The target was a type VI secretion system domain-containing protein from Pseudomonas viridiflava.

Target sequence: TPFADPATRAWVAASVMPHLQTNSAPRKVEVADTQPAWEVALEAALPILRKDGLKAAVQLLKQGLQKAQGGRARFFWQFALARLCFVAKKYELAKAQLETLDQTLQESGLHAWEPDLALGVLHLLHSCCELLPQNHVVRERKEEIYRRLCHLGLEVVLE

Starting minibinder: SPSSEEAAARALYMSARQRRQLREMFSELIEEAEDEEDKELVKEFFELWEEEFFGEEEAERSN

All structures and outcomes here were predicted rather than measured, and real binding may differ.

## Mutant 1: A7D

A7D, in the binder's first helix, left the ranking essentially unchanged. The starting design had no reliable placement on the target, and the new aspartate found no lasting partner there. The edit was not kept.

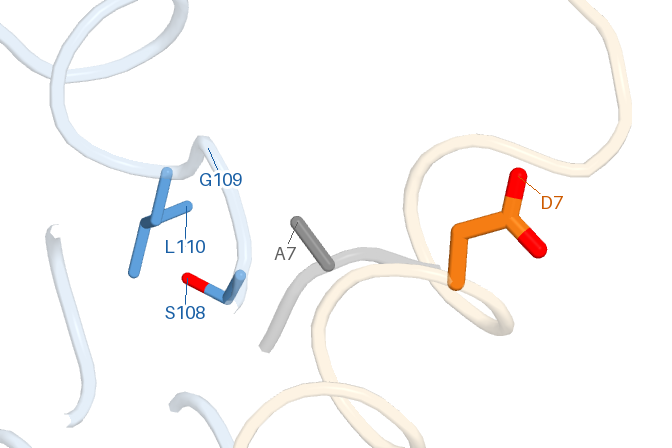
A7D, with the old side chain in gray, the new one in orange and target residues S108, G109 and L110 in blue. Throughout, dashed lines are the polar contacts of just the one model drawn; the text follows the consensus of the predictions, so the two can differ.

## Mutant 2: M25R

M25R, in the second helix, brought a large predicted gain. The binder now took up a defined position, with the arginine forming a salt bridge to target E92 and resting against target A96. Arginine keeps a long aliphatic stem like methionine's but ends in a positive charge, which probably helped locate the helix beside the glutamate. This mutant became the best design so far.

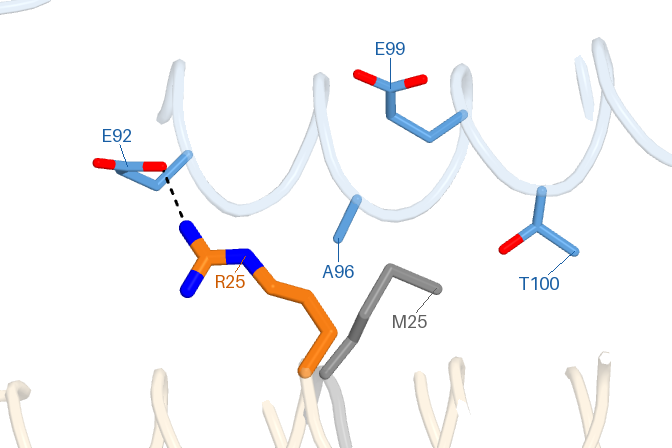
M25R with target residues E92, A96, E99 and T100.

## Mutant 3: S3N and F53Y

S3N in the first helix and F53Y in the third were together predicted to be tolerated, with no clear change in rank. Asparagine lay against target W113, which serine had only grazed, while tyrosine kept little of the phenylalanine's contact with target Q78. The effects may have been negligible or may have cancelled. Neither edit was carried forward.

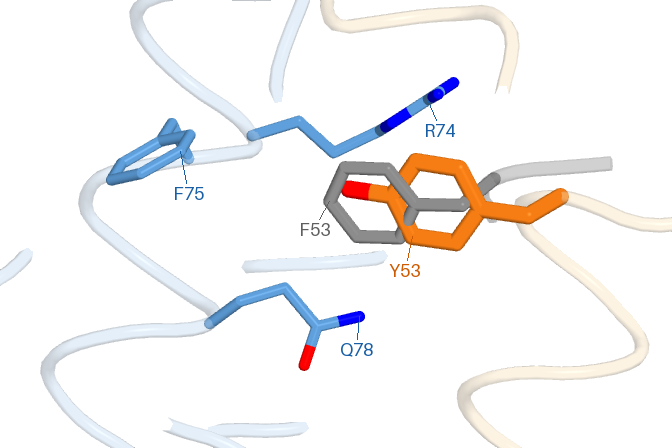
F53Y with target residues R74, F75 and Q78.

## Mutant 4: D38W

D38W, in the third helix, ranked lower than the best design so far. The aspartate had formed a salt bridge with target K90, whereas tryptophan lay against target K90 and L93. The salt bridge from binder E44 to target K62 also disappeared, and the first helix rearranged its contacts. The added nonpolar surface apparently did not make up for the lost charge pairing.

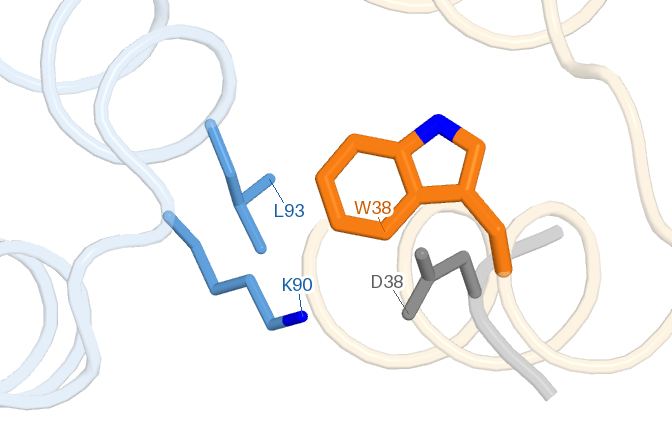
D38W beside target K90 and L93.

## Mutant 5: L29I

Computed binding went down with L29I, in the second helix. Both side chains touched target E92 and L93, so the local contacts did not explain the loss. Isoleucine branches closer to the backbone and may have nudged the helix: binder L22 and F26 gained contacts, but binder Q18 left target E107 and binder Q21 lost its hydrogen bond to target Q103.

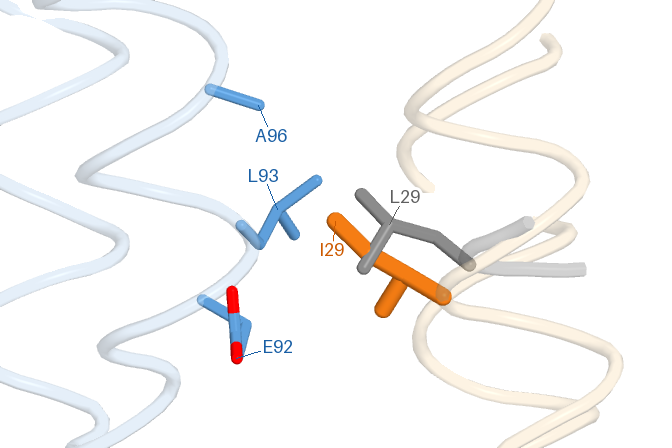
L29I with target residues E92, L93 and A96.

## Mutant 6: L29Y

L29Y was predicted to be severely damaging. Leucine had sat against target E92 and L93, but with tyrosine the binder could no longer be placed reliably. The rigid ring was plausibly too large for this spot, next to where binder R25 paired with target E92.

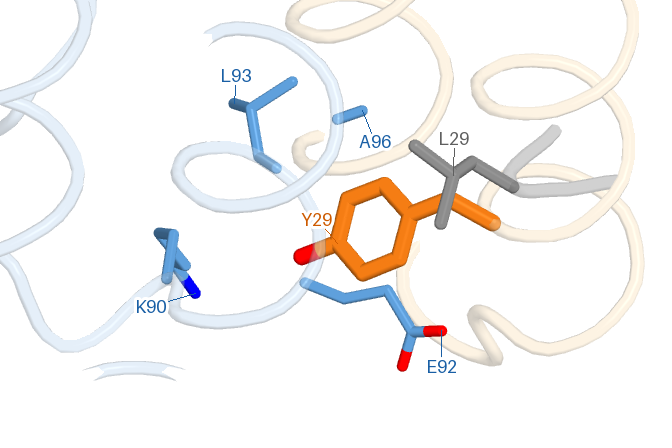
L29Y with target residues K90, E92, L93 and A96.

## Mutant 7: L22M

L22M, in the second helix, gave a predicted loss. Methionine touched target T100 just as leucine had, and the differences lay further away. The third helix gained packing against target L54, L65 and K90, but lost the salt bridges from binder E44 to target K62 and from binder E52 to target R74. The longer, more flexible side chain may have seated the binder less favorably for those pairs.

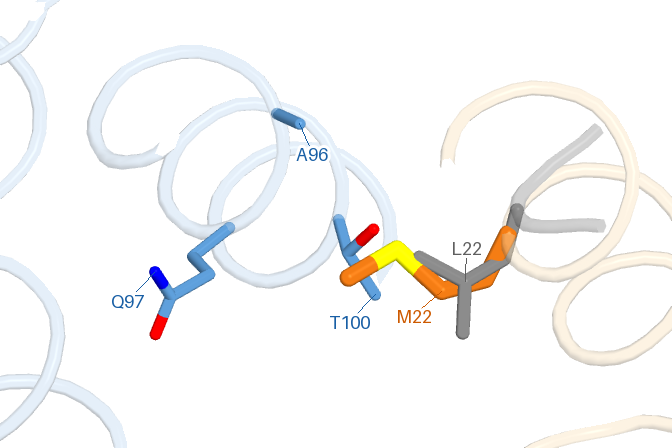
L22M near target A96, Q97 and T100.

## Mutant 8: L29K

L29K ranked far below the best design so far. Although lysine could in principle have paired with target E92, the leucine's contacts with target E92 and L93 gave way to an uncertain placement of the whole binder. Taken with the isoleucine and tyrosine mutants, this suggested that the position depended on both leucine's shape and its nonpolar character.

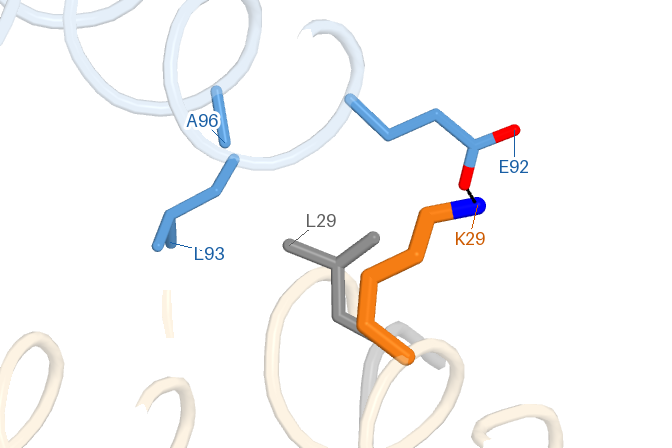
L29K with target residues E92, L93 and A96.

## Mutant 9: W49Y

Computed binding went up sharply with W49Y, in the third helix. Tryptophan had spread across target Q78, Q97, T100 and L101. Tyrosine kept only Q78 and Q97, but added a hydrogen bond to Q97. A smaller ring with a hydroxyl probably suited these polar glutamines better.

Elsewhere, binder L12 settled against target R72, F75 and T104, while binder A7, Q18 and Q21 gave up contacts. W49Y joined M25R in the best design so far.

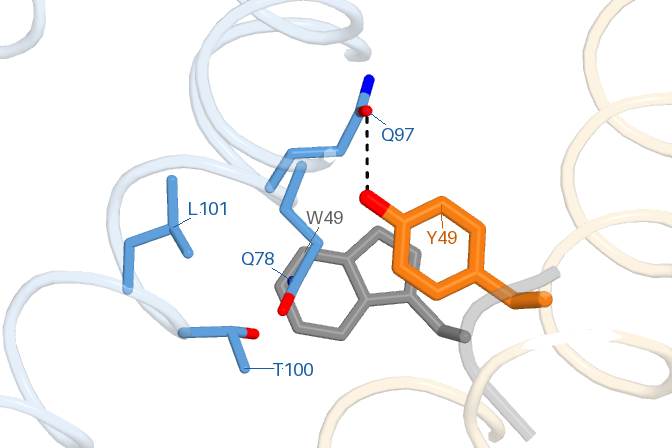
W49Y among target residues Q78, Q97, T100 and L101.

## Mutant 10: Y49L

Y49L caused a large predicted loss. Leucine still touched target Q97, but had neither the hydrogen bond to it nor the contact with target Q78. The binder shifted, and its L12 came away from target R72, F75 and T104. Being smaller than tryptophan was evidently not enough, and tyrosine's combination of reach, ring and polar tip seemed to matter.

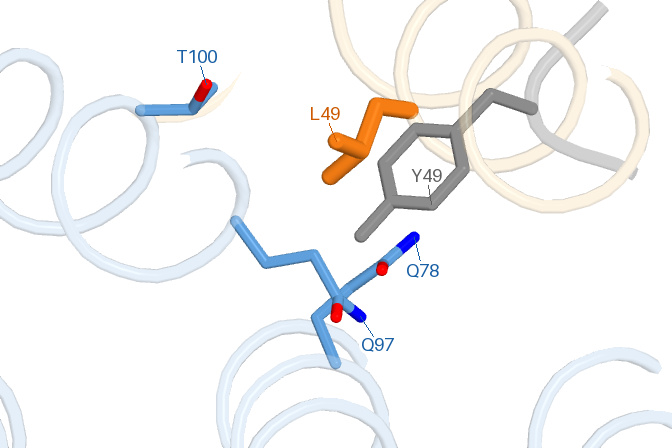
Y49L with target residues Q78, Q97 and T100.

## Mutant 11: E34S

E34S, in a binder loop, was predicted to be neutral. Neither glutamate nor serine held a persistent contact with the target, which was consistent with that result. Binder E52 picked up packing against target Q66 without a clear benefit, and the edit was not kept.

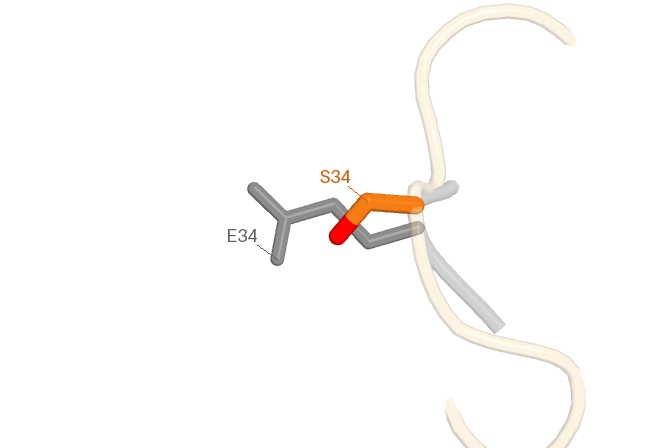
E34S, with no target residue near enough to be drawn.

## Mutant 12: R10Q and E52G

The mutant combining R10Q in the first helix with E52G in the third ranked far lower. Position 10 went from no regular contact to merely brushing target E107 and S108. Binder E52 had lain against target L65, hydrogen-bonded to target Q66 and formed a salt bridge with target R74. Glycine retained only a backbone hydrogen bond to R74.

Binder L12 and Y13 also lost contacts around target G71 and R72. Replacing a well-connected glutamate with helix-weakening glycine was the likelier cause, although neither edit was tested alone.

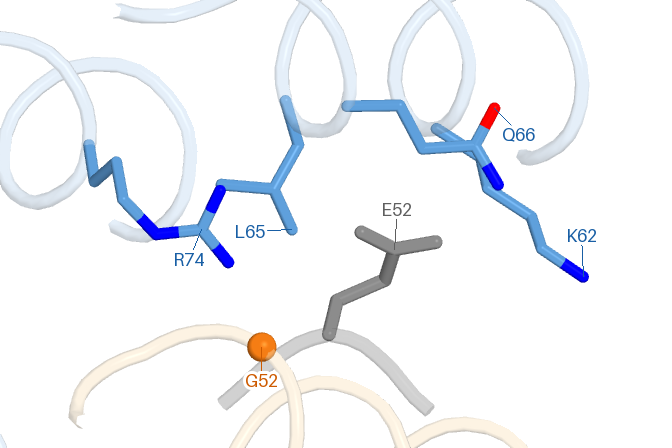
E52G with target residues K62, L65, Q66 and R74.

## Mutant 13: L22I

L22I was predicted to be damaging. In the best design so far, leucine reached target A96 and T100, while isoleucine reached only T100. The binder moved, gaining a salt bridge from its E40 to target K55 but pulling its L12 off target R72, F75 and L110. Since methionine had also ranked lower, leucine's shape appeared to count for more than hydrophobicity alone.

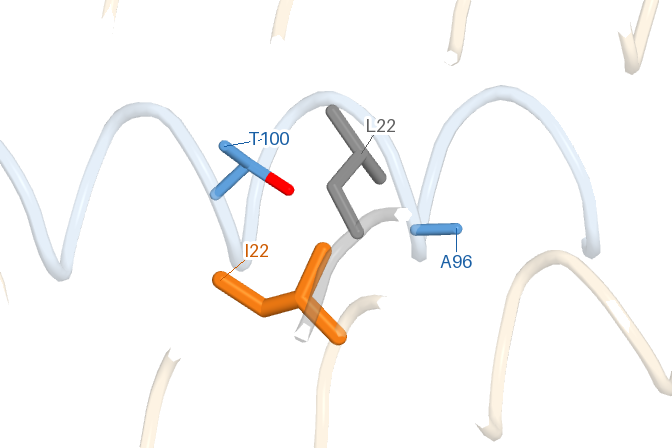
L22I beside target A96 and T100.

## Mutant 14: A9D and L12M

A9D and L12M, both in the first helix, were together predicted to be advantageous. Alanine had made no lasting contact, whereas aspartate lay against target G70 and G71 and hydrogen-bonded to the backbone of target G71 and R72. These residues start a target helix, where exposed backbone NH groups generally welcome a carboxylate.

Methionine kept leucine's contacts with target G71, R72, F75 and L110, but not T104. The new hydrogen bonds offered a plausible explanation, though the gain could not be assigned to either edit. Both were carried into the best design so far.

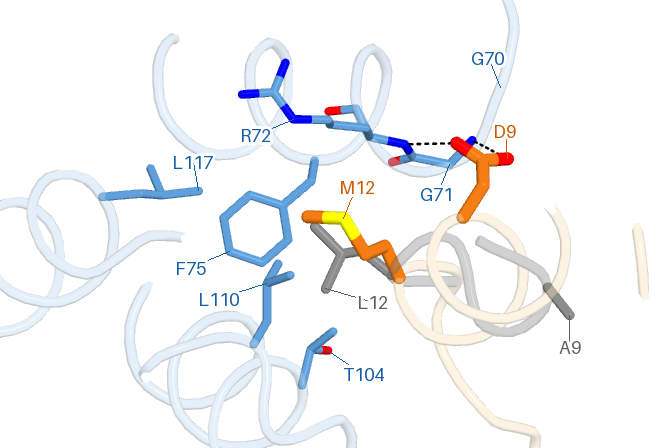
A9D and L12M with target residues G70, G71, R72, F75, T104, L110 and L117.

## Mutant 15: D9L and L29V

With D9L and L29V, computed binding went down. Leucine at position 9 could not make the aspartate's hydrogen bonds and lost touch with the target, while valine at position 29 still met target E92 and L93. The binder changed position, and its M12 left target G71, R72 and F75. Either edit could have contributed, since valine shares the branching of the isoleucine that had ranked lower at position 29.

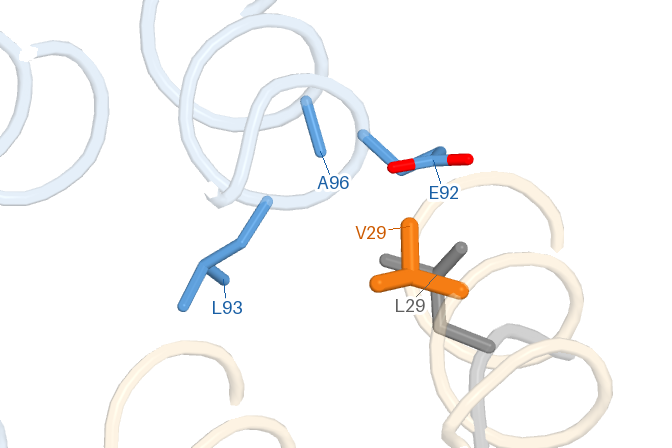
L29V with target residues E92, L93 and A96.

## Mutant 16: Y13F

Y13F, in the loop after the first helix, ranked about level with the best design so far. Phenylalanine stayed against target G70 and G71, but lost the tyrosine's hydrogen bond to the G71 backbone and its contact with target R74. The hydroxyl therefore seemed dispensable here. The design kept its tyrosine.

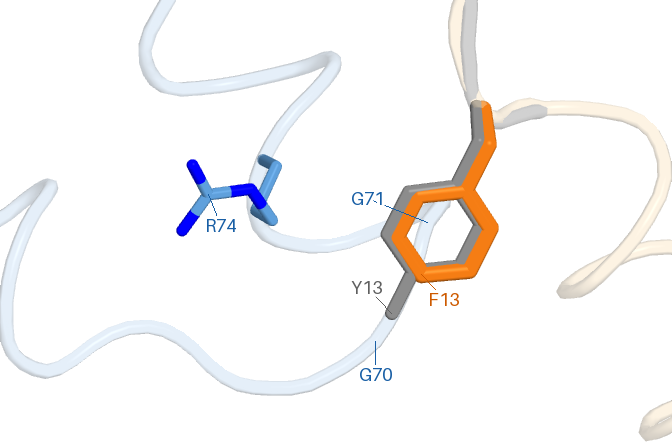
Y13F near target G70, G71 and R74.

## Mutant 17: F45I

F45I, in the third helix, led to a predicted loss and was not kept. Phenylalanine had covered a largely nonpolar patch formed by target L54, V58, L81, C85, L93 and Q97. Of these, isoleucine reached only L81, L93 and Q97. The smaller side chain probably left the patch partly unfilled.

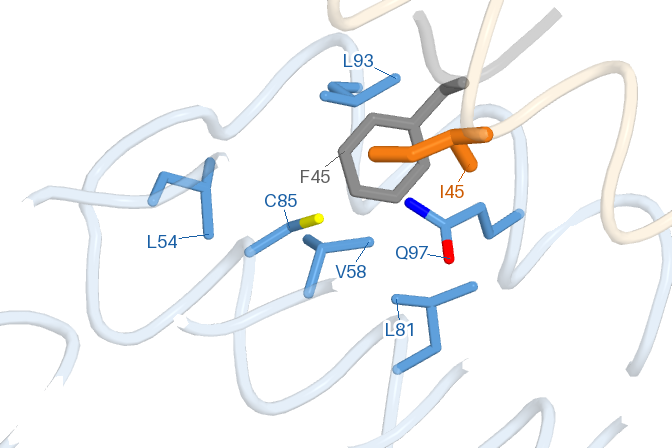
F45I among target residues L54, V58, L81, C85, L93 and Q97.

## The resulting design

Mutant 14 was the best overall. It carried A9D, L12M, M25R and W49Y, ranked far above the start and had a confidently predicted interface.

Final sequence: SPSSEEAADRAMYMSARQRRQLRERFSELIEEAEDEEDKELVKEFFELYEEEFFGEEEAERSN

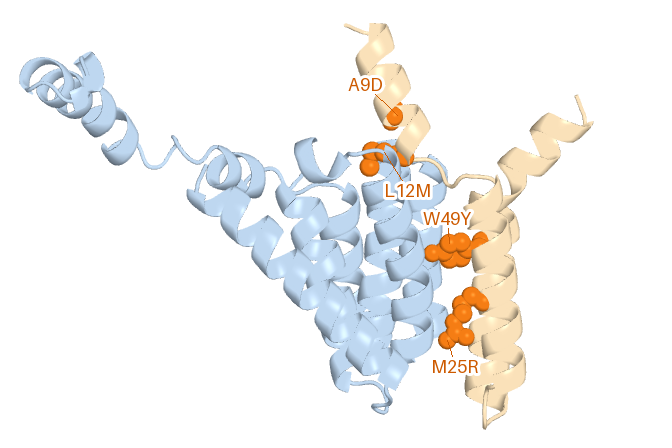
The whole final complex, with the target in pale blue, the binder in pale orange and the side chains that differ from the start as orange spheres.

## What this target wanted from a binder

On the binder's third helix, the predictions favored aromatic residues matched to their surroundings: phenylalanine at 45 for the nonpolar patch around target V58 and L81, and tyrosine at 49 for target Q78 and Q97. Binder L41, L48 and F53 extended this packing. Acidic residues bordered it, with binder D38, E44, E51 and E56 pairing with target K90, K55, K62 and R74, respectively, and binder E52 hydrogen-bonding to target Q66. Several of these were seen only as contacts and never edited.

On the second helix, the predictions favored arginine at 25, facing target E92, flanked by leucines at 22 and 29. On the first, they favored aspartate at 9 together with methionine at 12, engaging the target helix that begins at G71. Binder position 13 accepted either tyrosine or phenylalanine.

The predictions argued against replacing the leucines at 22 and 29, even conservatively, and especially against tyrosine or lysine at 29. They also disfavored smaller aliphatic residues at 45 or 49, tryptophan at 49, and mutants that gave up the acidic side chains at 9, 38 or 52, although those at 9 and 52 were removed only alongside another edit.